Interviewer: The target is demethylmenaquinone methyltransferase from Listeria monocytogenes serotype 4a: MTETKEEKVHKVFEKISPSYDRMNSVISFKLHVKWRKETMKLMRVQKGTNVLDVCCGTADWSIMMAEEIGPEGHVTGLDFSENMLKVGREKVTEADLHNVELIHGNAMELPFPDNSFDYVTIGFGLRNVPDYMQVLREMYRVLKPGGQLACIDTSQPNIPGWKQVFNAYFRYVMPVFGKFFAKSYKEYSWLQESTREFPGMARLAEMFQEAGFSYVRYISHSGGASATHFGFKKKEQ

The starting nanobody, numbered sequentially along its chain, is: QVQLVESGGGLVQPGRSLRLSCAASGYDLSKSYSAWYRQAPGKQRELVASIWSSGRTMYADSVKGRFTISRDNGKNTVYLQMNSLKPEDTAVYYCNVDALSYWGQGTQVTVSS

Structure prediction before any mutation:
Amino acid sequence: MTETKEEKVHKVFEKISPSYDRMNSVISFKLHVKWRKETMKLMRVQKGTNVLDVCCGTADWSIMMAEEIGPEGHVTGLDFSENMLKVGREKVTEADLHNVELIHGNAMELPFPDNSFDYVTIGFGLRNVPDYMQVLREMYRVLKPGGQLACIDTSQPNIPGWKQVFNAYFRYVMPVFGKFFAKSYKEYSWLQESTREFPGMARLAEMFQEAGFSYVRYISHSGGASATHFGFKKKEQ
Amino acid sequence: QVQLVESGGGLVQPGRSLRLSCAASGYDLSKSYSAWYRQAPGKQRELVASIWSSGRTMYADSVKGRFTISRDNGKNTVYLQMNSLKPEDTAVYYCNVDALSYWGQGTQVTVSS
């Protein structure tokens, strides 16, 4: 019996969702916030716009986007994990935000019309989807002409020596730390393994182009620990 | 046990109106994302209109300005008001609730002379 990547990903995130958010806060909170803020600045996020946050998890980026676009804008967060969304809804309520709505949905079949959103974001979620190209095509479909996708995910370091440090962190530190704070050492080790299978920066940029995005570019963060890819849905002329 | 019952379909002439209803039991529509989809013979199912728990709405370009989705929380029912109907609107219309979760059995709409 072979478990699909979607089924395995679902099981892992359902088991660790409260611990996962706490672990991010302990290990990488400042880096996550920094990378998302840098990405939003480079996107030139505008007030009053309509945003879709795909694989929103516990809604960290959804909340940041909602604050940036202001009350005249709207953020929709979508995730496959009900446990993550339950936590995210609590965080939205605690932040007193009324322009965020979290939806239980599948990134492989986004439940929105064509040309619906000004911005689409996906933060650390693309590496976990069953079919990267299908999700990229769906995000392209729901973007308005002139709209922008930003995708943050882990990447291979490209600074001398940093690749060795980065790989050592994922190989030896992350699983041990997860074991210390959580019962599910196997789930944290799987997350490390999934990250190593993810396409590199140049290949992901090619995949963006294959999905139809224009003006594809990417930047690395923190010496290549993560990268952001940007793509536009070209306006028709 | 969640049940979605669509009604209001039928045969109508071009230019006329219909109102579809989707009554839910066992699920609170006021707290859900609801949508209407349609599927014409030989075509893929397409999203027509959606309504968020907040009351925000979105429409496919092909129906914008002609169709209106709404929700009556007191009756736990989602509606699709379809005005200025065209032959290309002929399809089976499906109610969908909570995106991944619940579908109705469909109601036929036929727009013909």
């Amino acid at each position: 019996m072979t478990e699909t990547k979607e089924e395995k990903v679902h099981k892992v995130f359902e088991k660790i969702s409260p611990s996962y958010d706490r672990m991010n806060s302990v290990i990488s909170f400042k880096l996550h916030v920094k990378w998302r803020k840098e990405t939003m600045k480079l996107m030139r996020v505008q007030k009053g716009t309509n945003v879709l946050d795909v694989c929103c998890g516990t809604a960290d980026w959804s909340i940041m986007m909602a604050e940036e676009i202001g009350p005249e804008g709207h953020v929709t967060g979508l995730d496959f994990s009900e446990n993550m969304l339950k936590v995210g809804r609590e965080k939205v309520t605690e932040a007193d935000l009324h322009n965020v709505e979290l939806i239980h949905g599948n990134a492989m079949e986004l439940p929105f019309p064509d040309n619906s959103f000004d911005y689409v974001t996906i933060g650390f979620g693309l590496r976990n989807v069953p079919d990267y190209m299908q999700v990229l095509r769906e995000m392209y479909r729901v973007l308005k002409p002139g709209g922008q996708l930003a995708c943050i995910d882990t990447s291979q370091p490209n600074i001398p020596g940093w690749k060795q440090v980065f790989n050592a962190y994922f190989r030896y530190v992350m699983p041990v730390f997860g074991k210390f704070f959580a019962k599910s050492y196997k789930e944290y080790s799987w997350l490390q393994e999934s990250t190593r299978e993810f396409p590199g920066m140049a290949r992901l940029a090619e995949m963006f182009q294959e999905a139809g995005f224009s003006y594809v570019r990417y930047i690395s963060h923190s010496g290549g620990a993560s990268a952001t890819h940007f793509g536009f849905k070209k306006k028709e002329q | 046990q969640v049940q979605l019952v669509e009604s209001g379909g039928g045969l109508v002439q071009p230019g006329r109106s219909l109102r579809l209803s989707c009554a839910a039991s066992g699920y609170d529509l006021s707290k859900s994302y609801s949508a209407w989809y349609r599927q014409a013979p030989g075509k893929q199912r397409e999203l027509v209109a959606s309504i968020w728990s907040s009351g925000r709405t979105m429409y496919a370009d092909s129906v914008k300005g002609r169709f209106t989705i709404s929700r009556d929380n007191g009756k736990n029912t989602v509606y699709l008001q379809m005005n200025s109907l065209k032959p290309e609107d002929t399809a089976v219309y499906y109610c969908n609730v909570d995106a991944l979760s619940y579908w109705g059995q469909g109601t036929q709409v036929t727009v013909s002379s």

Designer: All the structures and binding effects we discuss are computed predictions rather than measurements.

Interviewer: The first round is S53N+A99M+L100N in the binder. What happens?

Designer: S53 hydrogen-bonds to target E101, A99 rests against target P111, and L100 lies against target F80, H104, G105 and N106. The combination is strongly disfavored by the calculation. No reliable binding arrangement emerges, and no single replacement can be blamed. The starting design stays.

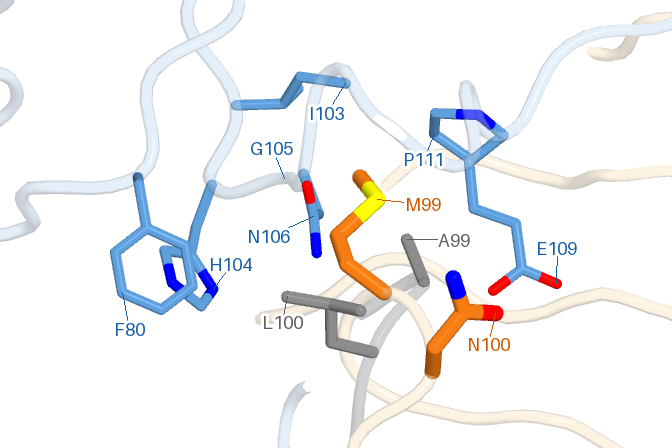
Binder A99M+L100N near target F80, H104 and P111, with old side chains gray, new ones orange and target residues blue. Each close-up shows one of several predicted models, with close polar atoms joined by dashes; only those that persist from model to model count as bonds in the text.

Interviewer: What about S32A?

Designer: Binder S32, in CDR1, has no consistent contact with the target. The predicted effect is positive, making this the best design so far. Alanine only grazes target E101, but binder D98 gains a hydrogen bond to the backbone of target H104, while binder L47 and M58 lose some packing. Alanine may act indirectly, by adjusting how the loops sit.

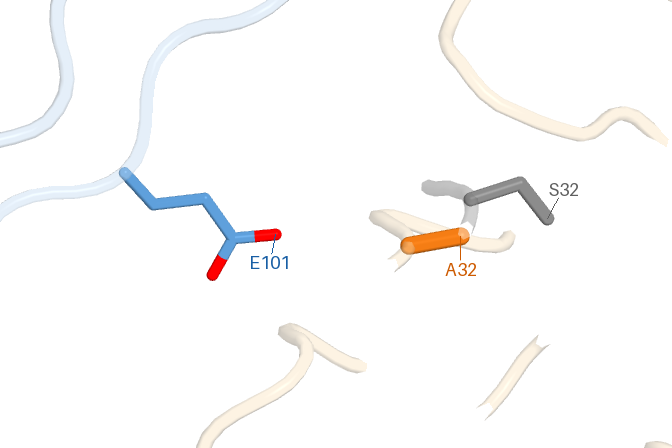
Binder S32A beside target E101.

Interviewer: With A32 carried forward, how does W52R+L100Q+S101T fare?

Designer: W52, in CDR2, contacts target H74, E101 and F112 and hydrogen-bonds to target T76. In CDR3, L100 covers the target's F80 patch, and both its backbone and S101 hydrogen-bond to target H104. This variant is expected to be a much weaker binder and is dropped. Its placement is uncertain, possibly because two large nonpolar side chains give way to polar ones.

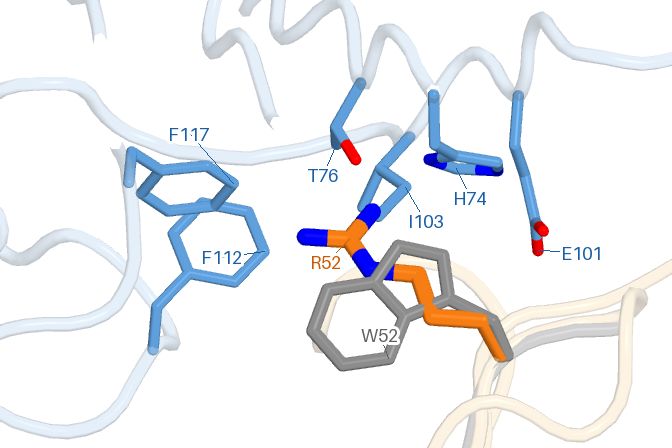
Binder W52R, overlaid on the earlier pose, near target H74, T76, E101 and F112.

Interviewer: And A32G?

Designer: The binder's A32 just brushes target E101. The modelled interface deteriorates, so alanine stays. Glycine makes no steady contact. Some contacts appear elsewhere, but binder Y33 leaves target F112, and binder W52 and D98 lose their hydrogen bonds to target T76 and the H104 backbone, respectively. Glycine's flexibility may loosen CDR1.

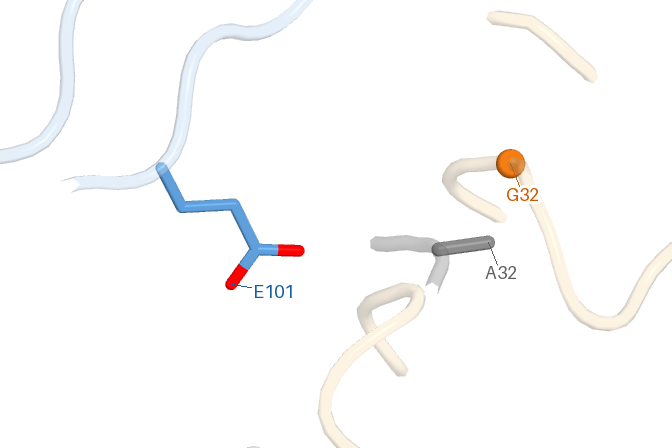
Binder A32G beside target E101.

Interviewer: What does Y33I+M58L+L100F do?

Designer: Y33, in CDR1, lies against target I103 and F112 and hydrogen-bonds to the target's P111 backbone, while its own backbone bonds to target E101. M58, in CDR2, touches target P113 and S116, and L100 covers the F80 patch. The set is predicted to be highly deleterious and is not kept. There is no dependable pose to inspect, though losing tyrosine's ring and hydroxyl could contribute.

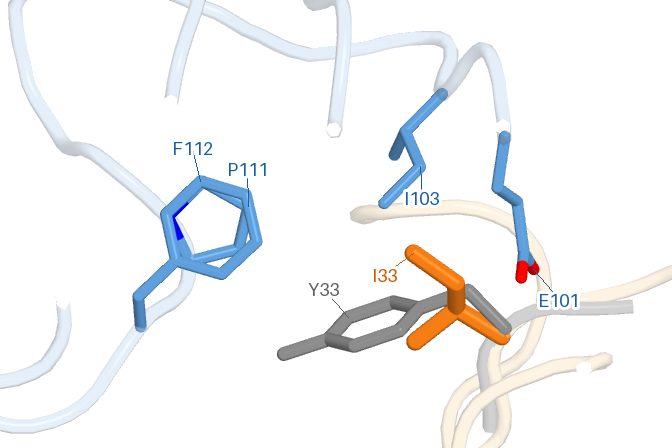
Binder Y33I, overlaid on the earlier pose, among target E101, I103, P111 and F112.

Interviewer: How about Y33A+M58A+S101Y?

Designer: Y33 and M58 hold those same contacts, and binder S101 hydrogen-bonds to target H104. The predicted effect is strongly negative, leaving the best design so far unchanged. The complex is again poorly defined. Trimming two packing residues may leave gaps, or the new tyrosine may crowd CDR3.

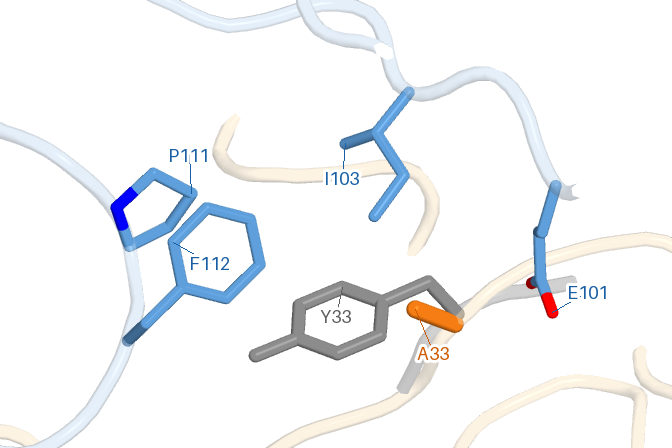
Binder Y33A, overlaid on the earlier pose, with target E101, I103, P111 and F112.

Interviewer: Next is W52H+S54F+S101L. What is predicted?

Designer: W52 sits among target H74, T76, E101 and F112, its CDR2 neighbor S54 only skims target H74 and E101, and S101 bonds to target H104. This is expected to be a stronger binder and becomes the best design so far. H52 retains contact with E101 and the bond to T76, while F54 spreads across target H74, N99, V100 and E101. Binder L101 trades the H104 hydrogen bond for packing, and binder D98 loses its bond to that residue's backbone. Phenylalanine's broad ring plausibly helps, but this round cannot divide the credit.

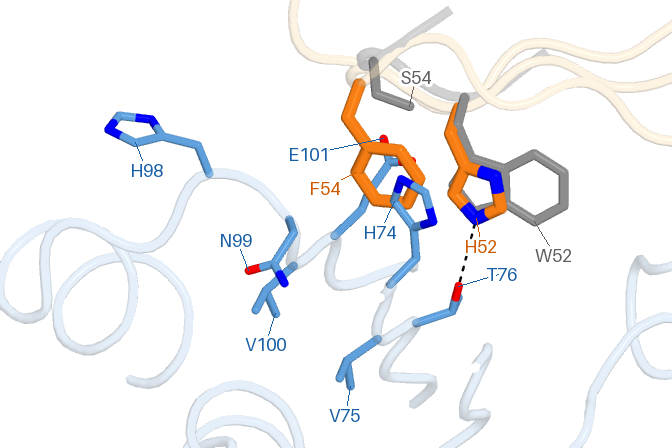
Binder W52H+S54F against target H74, T76, N99, V100 and E101.

Interviewer: From that design, what does H52W do?

Designer: Binder H52 bonds to target T76 and leans on target E101. The reversal is disfavored by the calculation, so histidine remains. Tryptophan keeps those contacts and adds target F112 and F117, yet binder F54 loses target V100. The smaller ring may let F54 settle better.

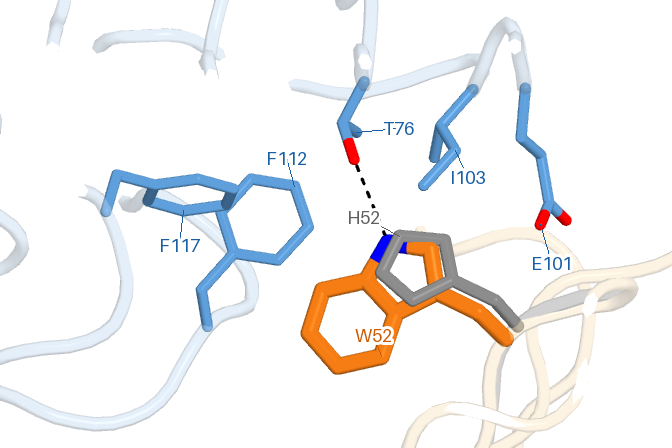
Binder H52W near target T76, E101, F112 and F117.

Interviewer: What about R56L+M58H+A99K?

Designer: R56, in CDR2, touches target N50 and bonds to the target's S116 backbone, although it lies near the like charge of target K144. M58 and A99 rest on target P113 and P111, respectively. The modelled interface deteriorates sharply, and the set is discarded. No trustworthy pose remains. Lysine may be too long and charged for the space beside P111, but the other replacements could matter as much.

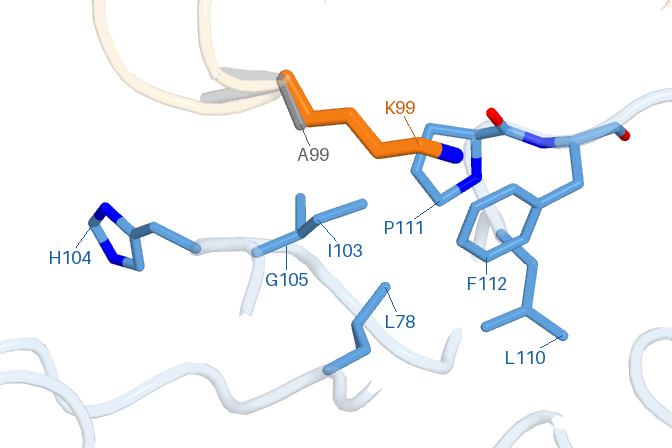
Binder A99K, overlaid on the earlier pose, near target I103, P111 and F112.

Interviewer: And Y33L+L100I+L101I?

Designer: Y33 spans target E101, I103, P111 and F112, L100 covers the F80 patch, and binder L101 touches target H104. The calculation strongly disfavors the combination, so none of it carries forward. The binder cannot be placed with confidence. All the new side chains are hydrophobic, which suggests that shape or tyrosine's hydrogen bonding also matters.

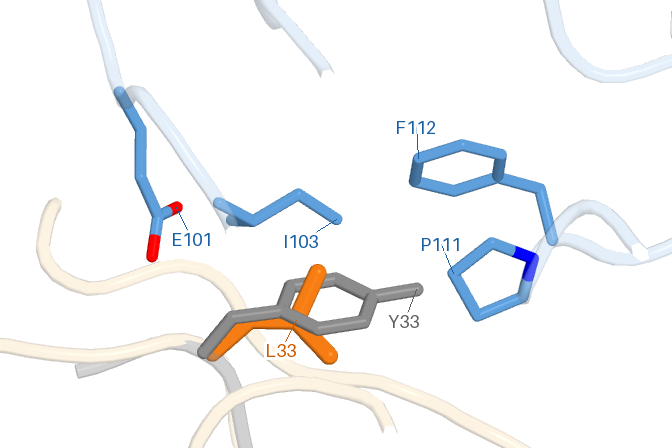
Binder Y33L with target E101, I103, P111 and F112.

Interviewer: How does K31T fare?

Designer: Binder K31, in CDR1, makes only glancing contact with target E101. The replacement is predicted to be deleterious, so lysine stays. Threonine touches E101 just as lightly, and the contacts do not explain the result.

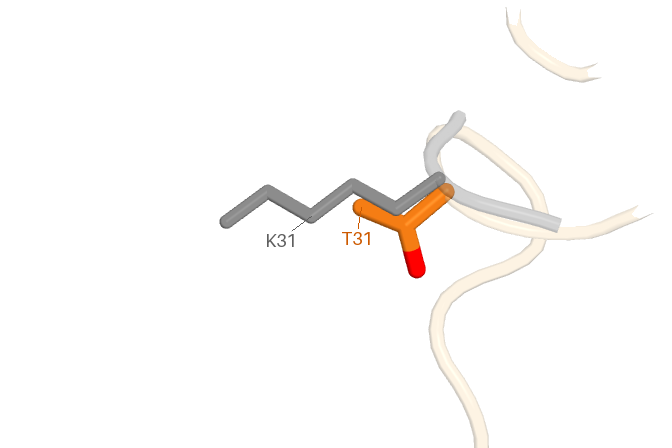
Binder K31T, with no target residue close enough to draw.

Interviewer: What happens with S53K?

Designer: Binder S53, in CDR2, hydrogen-bonds to target E101 through both backbone and side chain. A much weaker binder is expected, and serine is retained. Lysine keeps the backbone bond, but its side chain merely lies against the glutamate despite their opposite charges. The bonds from binder Y33 to target E101 and binder H52 to target T76 also disappear. A short hydroxyl side chain probably fits this network where a long one disturbs it.

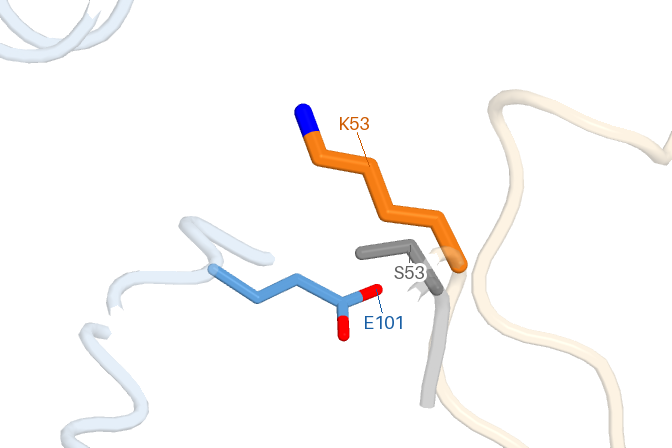
Binder S53K beside target E101.

Interviewer: What does L100Q do alone?

Designer: Binder L100 packs against target F80, H104, G105 and N106 and pairs its backbone with that of H104. The predicted effect is negative, so leucine stays. Glutamine gives up those contacts and only grazes target E109, while binder L101 loses H104. This patch seems to prefer a nonpolar side chain of leucine's shape.

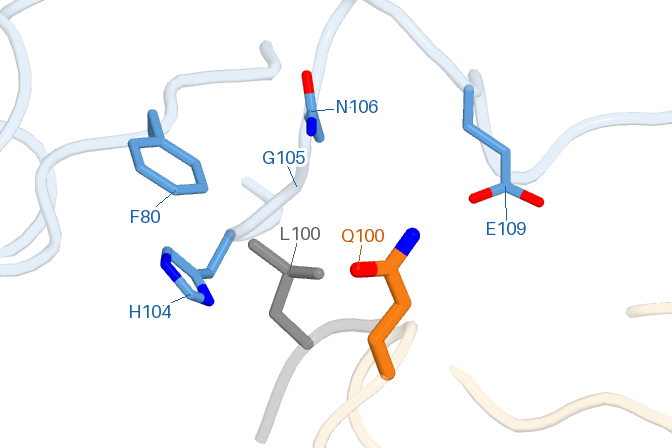
Binder L100Q near target F80, H104, G105, N106 and E109.

Interviewer: And L101S?

Designer: Binder L101 rests against target H104. Restoring serine is predicted to be beneficial, giving a new best design so far. S101 hydrogen-bonds to H104 again. Binder D98 now packs against H104, bonds to its backbone and forms a salt bridge with target R89. The small polar residue may give D98 room to engage, which suggests that the earlier triple replacement gained despite its leucine.

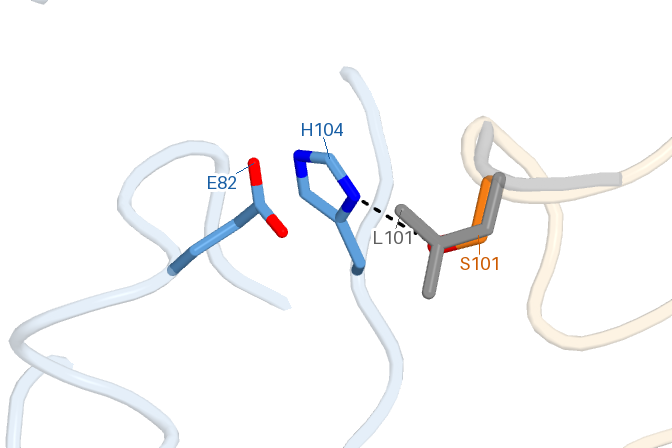
Binder L101S near target E82 and H104.

Interviewer: What about Y59I?

Designer: Binder Y59, in CDR2, scarcely reaches target P113. The replacement is predicted to be neutral and is not adopted. Isoleucine's contact is equally faint, although binder M58 picks up target F112. The position is probably peripheral.

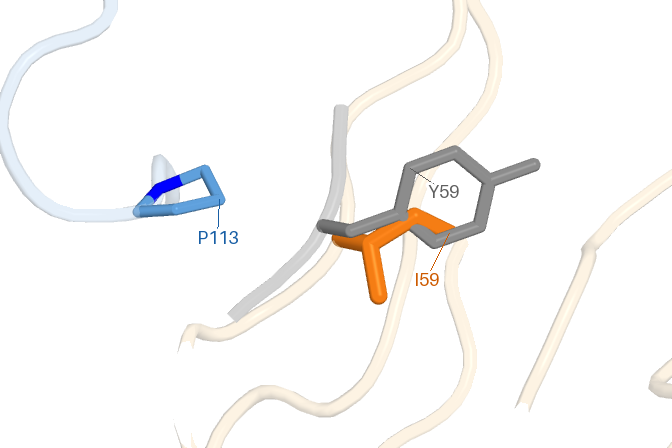
Binder Y59I beside target P113.

Interviewer: Which design comes out best overall?

Designer: The one carrying S32A+W52H+S54F, which has a confidently modelled interface and is expected to be a much stronger binder than the start. Its sequence is: QVQLVESGGGLVQPGRSLRLSCAASGYDLSKAYSAWYRQAPGKQRELVASIHSFGRTMYADSVKGRFTISRDNGKNTVYLQMNSLKPEDTAVYYCNVDALSYWGQGTQVTVSS

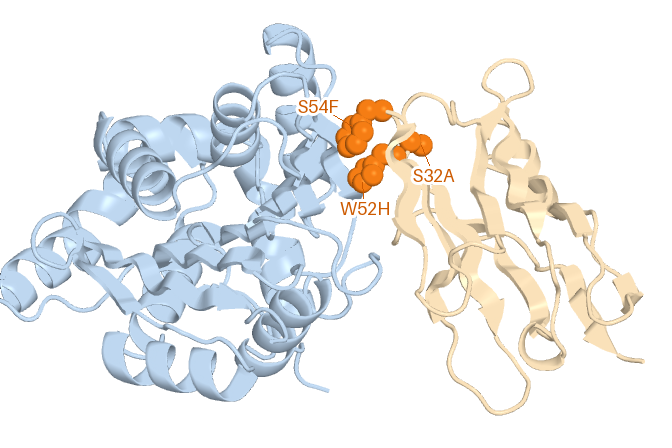
The whole final complex, with the target pale blue, the binder pale orange and the side chains of S32A+W52H+S54F as orange spheres.

Interviewer: What does this target want from a binder?

Designer: Around target E101 and T76, the predictions favor compact hydrogen-bonding side chains, the binder's H52 and S53. Aromatic F54 packs alongside, though its contribution is never isolated. Around target F80, H104 and R89, they favor nonpolar L100, small polar S101 and acidic D98 in the binder. Binder Y33, L47, M58 and A99 cover the hydrophobic surface formed by target I103 and P111 to P113, and alanine is preferred over serine or glycine at binder position 32.

The calculations argue against threonine at binder position 31, lysine at 53, glutamine at 100, leucine at 101, and tryptophan at 52 alongside F54. Every combination replacing binder Y33, M58 or A99 is strongly disfavored, so the predictions support keeping them, although their individual importance remains unresolved.